The target is a redoxin domain-containing protein from Algoriphagus, possibly a single domain of it, and the binder is a 63-residue miniprotein with two helices.

Target sequence: MKETILIILLFLSITFQGFSQRIEDLSTTDVISGKVITLGEIPINKGLILISHSMECPFADMYANRLKFLISEYSSQGFAFHLINPSKEENQTPETLKTFMQESGISVPYLLDPEQEWTKYFKITKIPEVILITNGENGFEIAYRGAFDNNPQAEGSVTDRYFERAINQILKGQKPGPPQVRAMGCNVKTF

Starting binder: DEDDDDEEFAKMFAEHMISYLKWKAKRTYKEGKSPDEIKEALKDAREFFIDEVEDNFEDMRRR

Backbone model:
């Protein structure tokens, strides 16, 4: 009995250590620089913004100009923007993605996710989907996730800008509310 | 009203599809694809665009 309980507790301790994947240990290649990026080593002032992307997704194209605006507006205010590609499409090679980004005029890191490690960790289900990460007193937290706004197709018909509201709440020292709004976009296939 | 909203969505659907197909054509041309390969890529891109946008259509109209 006593020895059996000790063995079970040691086994559970080992398994719990295996379950404690830390957000800051997430690591992958940036196709722009060709370097490995580790999340915990990204310089974060106000926040890190991850945005799922695929050059084959029409919703990513619909948001392209709005994304350029958001990067231009908020990068100087302490937000680091990174795109991440959860797709396993043969035609989205590192070279092709780098060329796409150069032609788009967007100058931010573009992360590969070939094993979907980041996709699975953040539970990304849509393209585009925003993950806003802060590093405060309690360490890394997801402060907001989901949609940019309420109308992918018609920017002129947008009536609610969820992501900008969340950013502005953080800039005022507040927690975003609501902290999540379901994204609209291409479905991410998990493998 | 609802009829005006339907016309605006139809217009924006067409505009986005044209933009997507133009981008796809330009990219496949730059990759050195033949005219027949470009035509095939555009057929696939059109079908993918329609499928993805229609899957989200009901949700987009409600927001």

The site on the target includes a stretch from Met55 to Met62, a loop bearing Gln153, and a segment from Arg182 to Asn187. Every structure here is a model, and every effect on binding is an estimate that no experiment has tested. Each candidate carries mutations in the binder and is compared with the reference, the best design so far.

What happens if we change tyrosine 20 to phenylalanine, tyrosine 29 to isoleucine and lysine 30 to arginine? The candidate is predicted to bind more weakly. In the first helix, Tyr20 lies against the target's Glu56 and Pro58 and hydrogen-bonds to the Glu56 backbone, while positions 29 and 30 make little or no contact. Phenylalanine lacks the hydroxyl, but with no reliable model of the new complex, we cannot single out a cause.

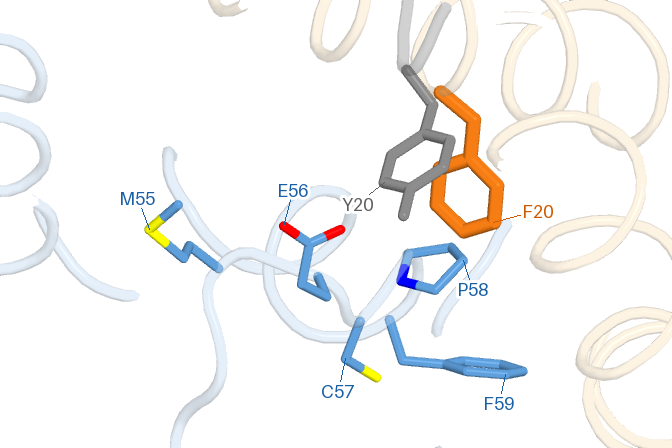
Tyrosine 20 to phenylalanine, overlaid on the reference pose near Glu56 and Pro58, with the old side chain gray, the new one orange and target residues blue. Throughout, dashed lines are the polar contacts of just the one model drawn; the text counts only contacts that most of the models share.

How about tyrosine 20 to tryptophan, arginine 27 to glutamine and methionine 60 to isoleucine? Predicted affinity is lower, and the binder's placement becomes uncertain. Originally Arg27 rests on the target's Met55, and Met60, in the second helix, on its Gln153 and Met184. A larger ring, a shorter side chain or a branched one could each disturb the fit.

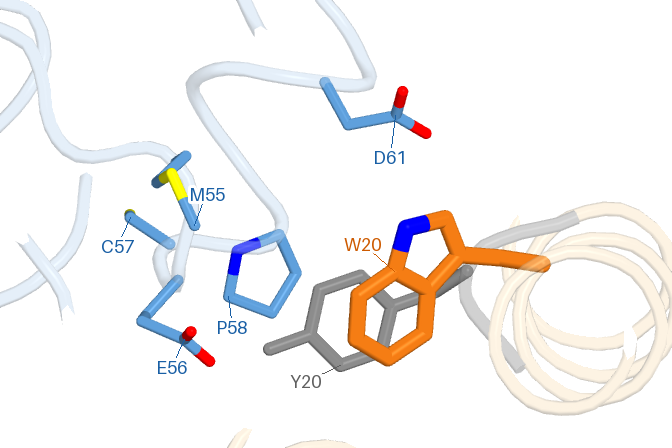
Tyrosine 20 to tryptophan, overlaid on the reference pose near Glu56, Pro58 and Asp61.

What does lysine 30 to arginine do alone? It ranks about the same, so the reference stays. Lysine only grazes the target's Glu103, whereas the longer arginine forms a salt bridge with it. Exposed charge pairs compete with water, which may explain the lack of gain.

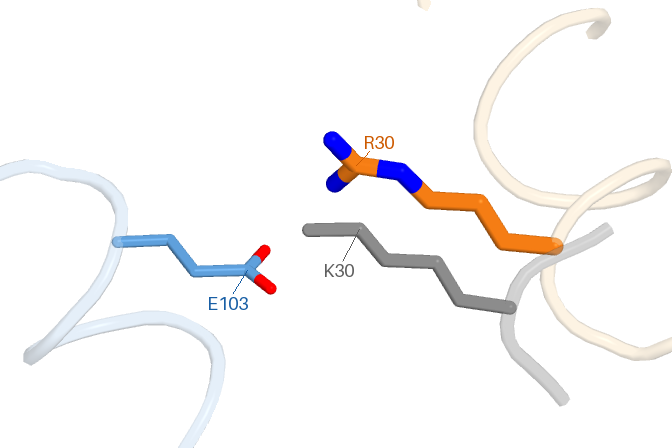
Lysine 30 to arginine, with the target's Glu103.

Suppose we combine glutamate 8 to isoleucine, arginine 27 to tyrosine and arginine 63 to lysine? This candidate underperforms in silico and has no dependable bound position. Glu8 is marginal to the interface, but besides altering Arg27 we lose the terminal Arg63, which touches the target's Asn150 and Met184 and hydrogen-bonds to its Arg182 backbone. Lysine keeps the charge but may not reproduce those contacts.

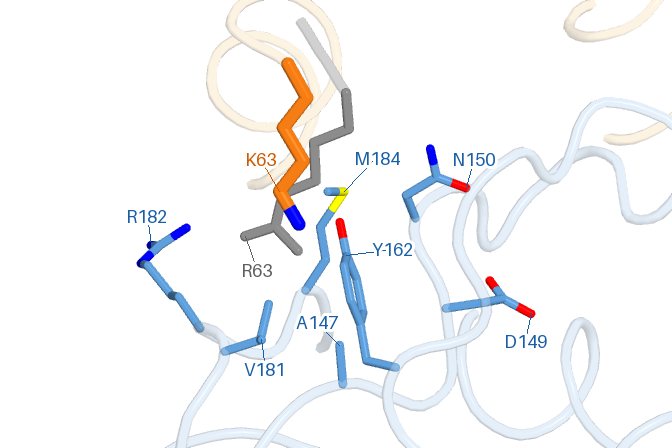
Arginine 63 to lysine, near the target's Asn150, Arg182 and Met184.

What about histidine 16 to proline, lysine 30 to arginine and glutamate 31 to glutamine? The candidate is predicted to bind far more tightly and becomes the reference, with all three mutations carried forward. Pro16 keeps histidine's packing against the target's Met62 and Gln153 but loses its hydrogen bond to the Gln153 backbone. Arg30 pairs with Glu103, and position 31 still makes no lasting contact.

Elsewhere, the binder's Phe13 now meets Gln153, its Asp55 and Asn56 gain hydrogen bonds to the target's Asn187 and Lys126, respectively, and its Met12 leaves Ala154. Proline often bends a helix and might reseat this one. Since Arg30 alone was neutral, the other mutations probably matter, but neither is isolated.

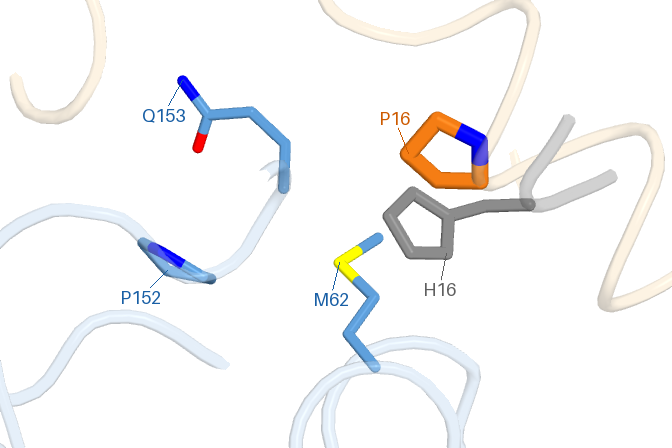
Histidine 16 to proline, with the target's Met62, Pro152 and Gln153.

What follows from phenylalanine 48 to tyrosine? Predicted affinity is essentially unchanged, and the mutation is not kept. Either ring sits against the target's Pro58 from the second helix, and the hydroxyl adds no evident contact.

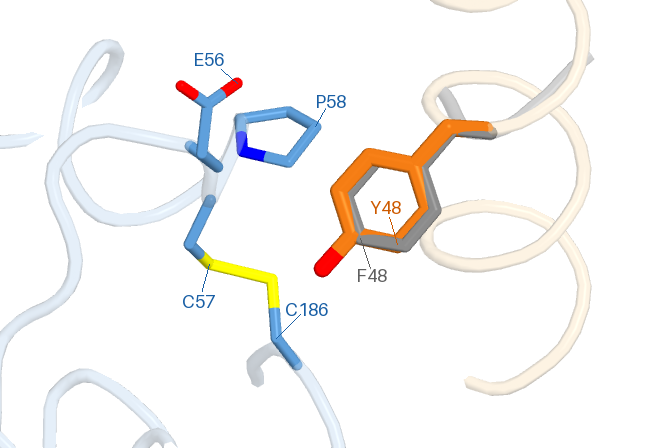
Phenylalanine 48 to tyrosine, near the target's Pro58 and Cys186.

And methionine 12 to leucine? This is expected to hurt badly. Met12 leans on the target's Gln153, and with leucine the complex cannot be modeled with confidence. Both are hydrophobic, so methionine's reach and flexibility may be what counts, though the contacts hardly explain so large a drop.

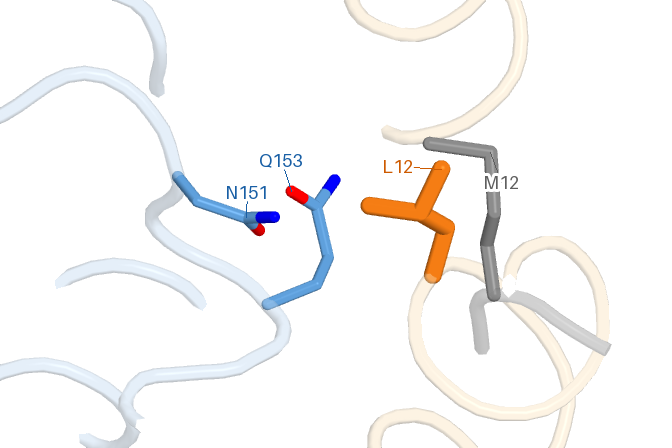
Methionine 12 to leucine, near the target's Asn151 and Gln153.

Where do proline 16 to glutamate, aspartate 55 to proline and arginine 63 to alanine take us? The candidate ranks far worse, with no convincing pose. It gives up the side chains that meet the target's Met62 and Gln153, its Asn187, and its Asn150 and Met184. It also puts a proline into the second helix. Any of these could be responsible.

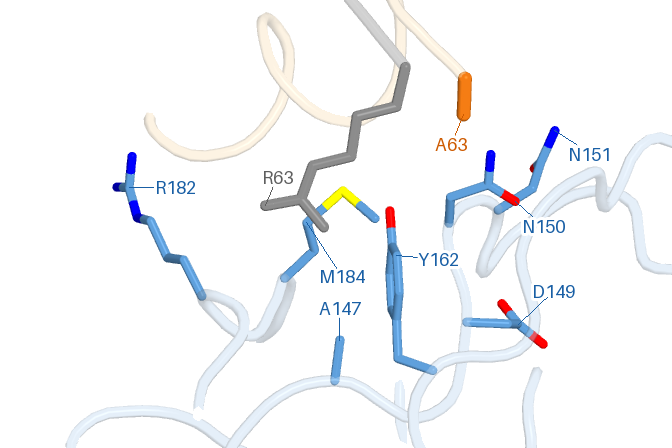
Arginine 63 to alanine, near the target's Asn150, Arg182 and Met184.

What if we change glutamate 52 to leucine? Predicted affinity is much lower. From the second helix, Glu52 lies against the target's Cys186 and hydrogen-bonds to the Asn187 backbone. Leucine cannot offer that bond, which suggests a need for a polar tip, although the new model is too uncertain to show it.

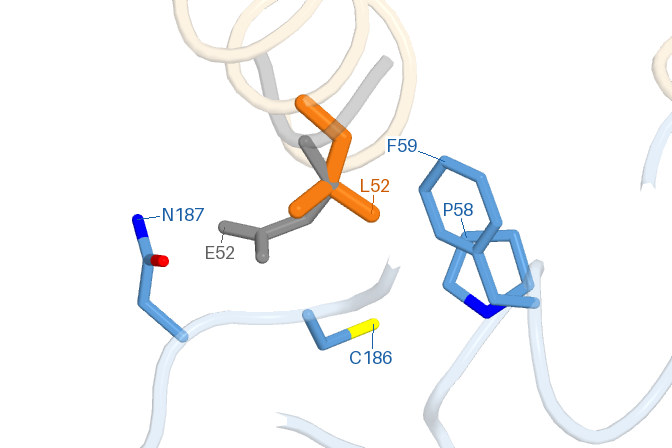
Glutamate 52 to leucine, overlaid on the reference pose near Cys186 and Asn187.

How does lysine 24 to glutamine fare? It underperforms by a wide margin in silico, and no clear binding mode emerges. Lys24 forms a salt bridge with the target's Glu56, which neutral glutamine cannot do. That charge pair probably helps anchor the first helix.

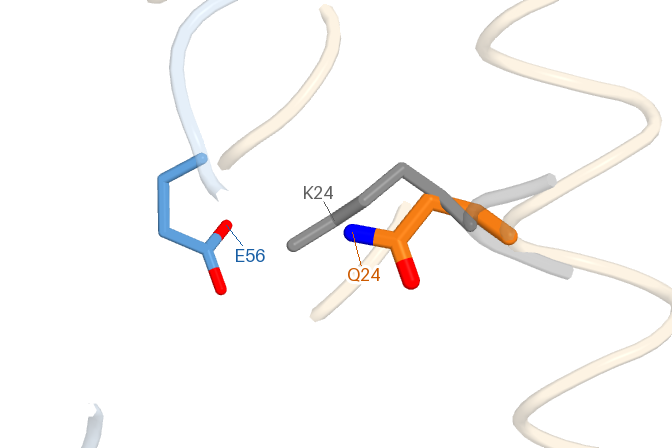
Lysine 24 to glutamine, overlaid on the reference pose beside Glu56.

Next, what of asparagine 56 to methionine? The candidate is predicted to bind much more weakly. The binder's Asn56 nestles against the target's Phe59, Met184 and Gly185, hydrogen-bonding to Lys126 and the Gly185 backbone. Methionine is longer and has no amide, so crowding or lost bonds could explain why the binder no longer settles.

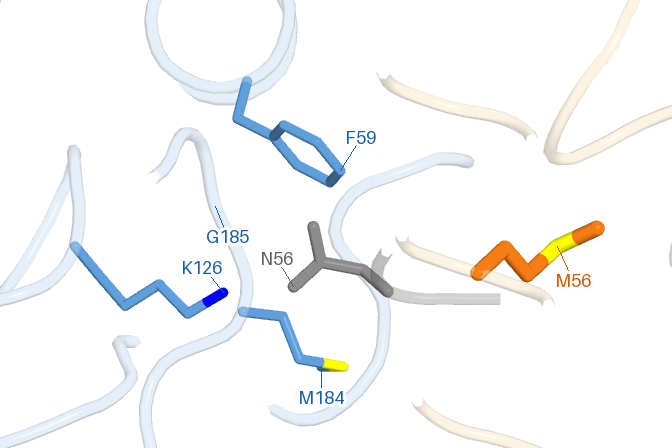
Asparagine 56 to methionine, overlaid on the reference pose among Phe59, Lys126, Met184 and Gly185.

What do we get from serine 19 to arginine, arginine 27 to glutamate and glutamate 52 to phenylalanine? Together they are expected to hurt greatly, leaving the pose in doubt. Ser19 only brushes the target's Asp61, and position 27, next to Met55, has its charge reversed. Position 52 again loses its polar tip, which fits the leucine result without proving the cause.

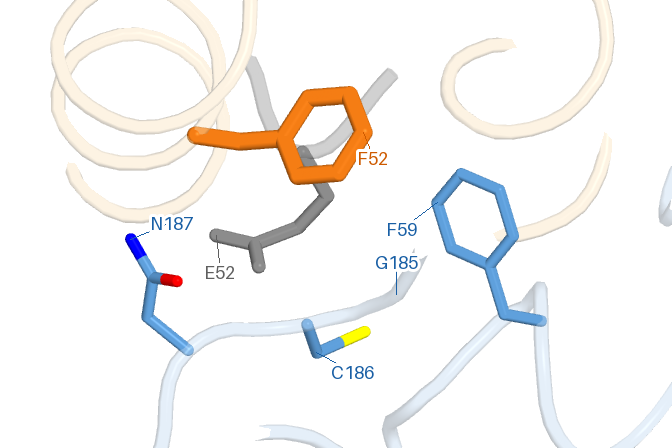
Glutamate 52 to phenylalanine, near the target's Phe59, Cys186 and Asn187.

How does the binder take phenylalanine 13 to lysine? It ranks much worse and cannot be placed reliably. Phe13 offers the target's Gln153 a flat, nonpolar face, for which a flexible, charged chain is probably a poor substitute.

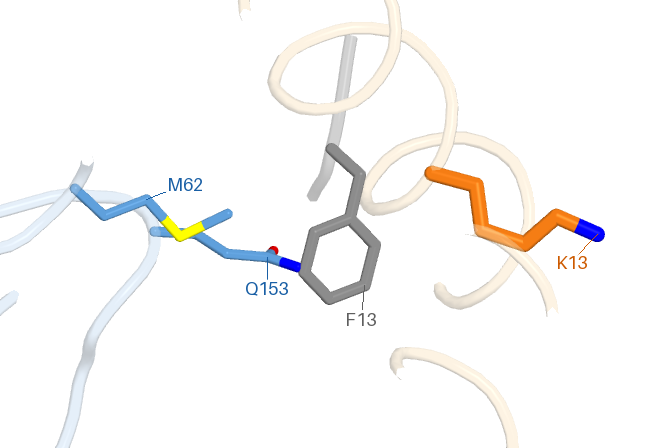
Phenylalanine 13 to lysine, near the target's Met62 and Gln153.

Suppose we try methionine 12 to arginine, tyrosine 20 to glutamine and aspartate 59 to asparagine? Predicted affinity falls sharply, and the modeled arrangement is unreliable. The candidate surrenders the methionine on the target's Gln153, the ring on Pro58, and the charge that pairs the binder's Asp59 with Arg182. We cannot separate their effects.

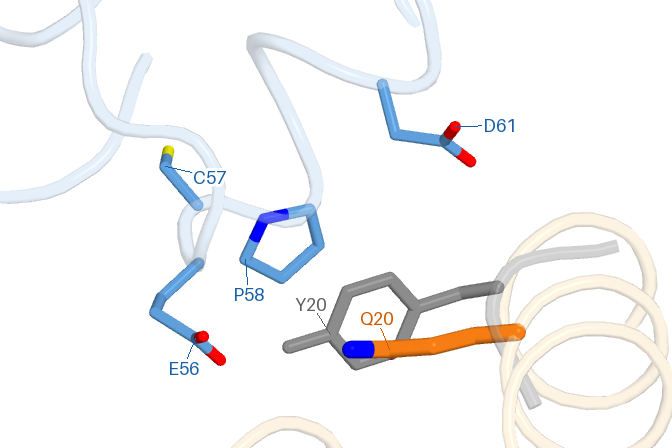
Tyrosine 20 to glutamine, overlaid on the reference pose near Glu56, Pro58 and Asp61.

What about tryptophan 23 to lysine? This is expected to help greatly, and the candidate becomes the reference. Tryptophan lies against the target's Met55 and Phe100, whereas lysine reaches from the first helix to form a salt bridge with Asp61. Matching that acid seems to be worth more than the large ring's packing. The gain comes even though the binder's Asp55 and Asn56 lose their hydrogen bonds to Asn187 and Lys126, so those appear dispensable.

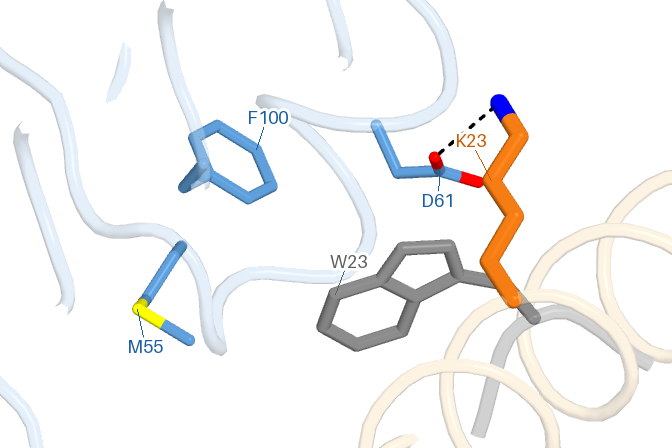
Tryptophan 23 to lysine, with the target's Met55, Asp61 and Phe100.

What comes of lysine 11 to glutamate, tyrosine 20 to phenylalanine and glutamate 52 to glutamine? The candidate performs about as well in silico, and the reference stands. Position 11 stays clear of the target. Phe20 loses the hydrogen bond to Glu56 but packs against Glu56, Pro58 and Asp61, while Gln52 keeps the Cys186 contact and bonds to the Asn187 backbone.

The binder's Asp55 also regains its bond to Asn187, and its Arg27 trades packing on Met55 for a backbone hydrogen bond. With such compensation possible, neither the hydroxyl at 20 nor the charge at 52 looks essential here.

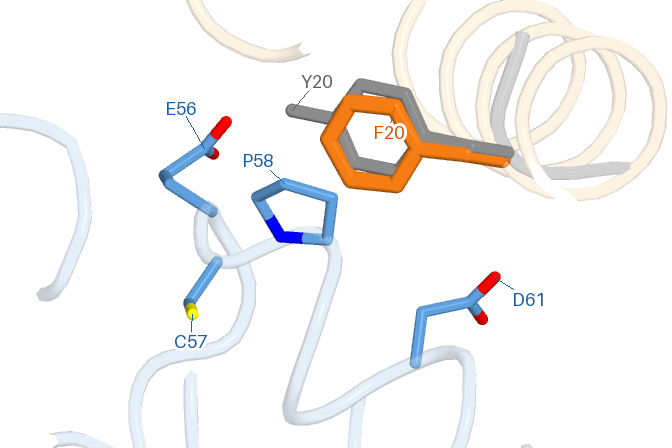
Tyrosine 20 to phenylalanine, near the target's Glu56, Pro58 and Asp61.

And what does alanine 41 to leucine do? The candidate is predicted to bind far more weakly, without a trustworthy pose. Ala41, in the second helix, has no lasting contact with the target, so the interface offers no explanation. Perhaps the extra bulk disturbs how the binder's helices fit together.

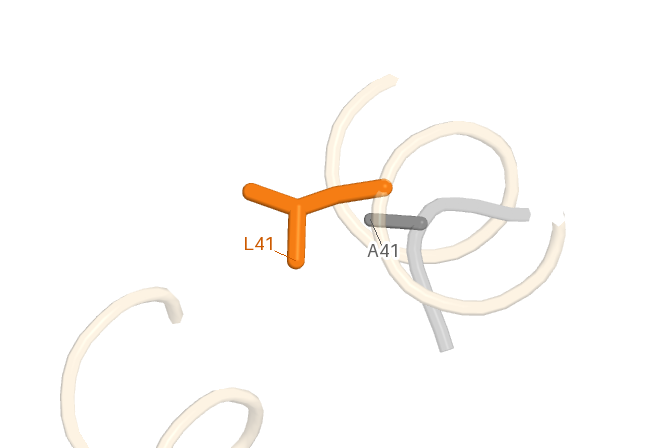
Alanine 41 to leucine, overlaid on the reference pose, with no target residue near enough to draw.

The best design overall carries histidine 16 to proline, tryptophan 23 to lysine, lysine 30 to arginine and glutamate 31 to glutamine. It ranks far better than the start, and its interface is predicted with confidence.

Final binder: DEDDDDEEFAKMFAEPMISYLKKKAKRTYRQGKSPDEIKEALKDAREFFIDEVEDNFEDMRRR

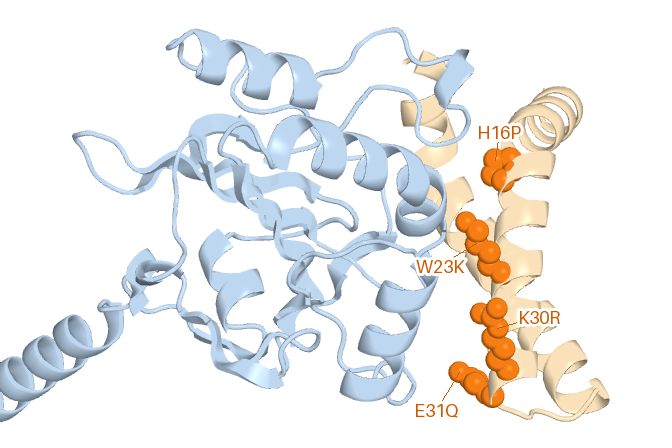
The final complex, with the target pale blue, the binder pale orange and the side chains that differ from the start as orange spheres.

So what does this target want? On the first helix, the predictions favor positive charges at 23 and 24, facing the target's Asp61 and Glu56, and Met12 and Phe13 against its Gln153. They also support Pro16, though only as part of a combination, and tyrosine or phenylalanine at 20 over Pro58.

On the second helix, they favor an aromatic ring at 48, glutamate or glutamine at 52 by the target's Cys186, and a small amide at 56 by its Gly185. The binder's Phe49, Val53 and Met60 cover the target's Pro58, Phe59, Met62 and Met184, while its Asp59 and Arg63 engage Arg182, though none of these is tested alone. The models argue against hydrophobic replacements at 52 and 56, neutralizing 24, leucine at 12, a charge at 13 and added bulk at 41.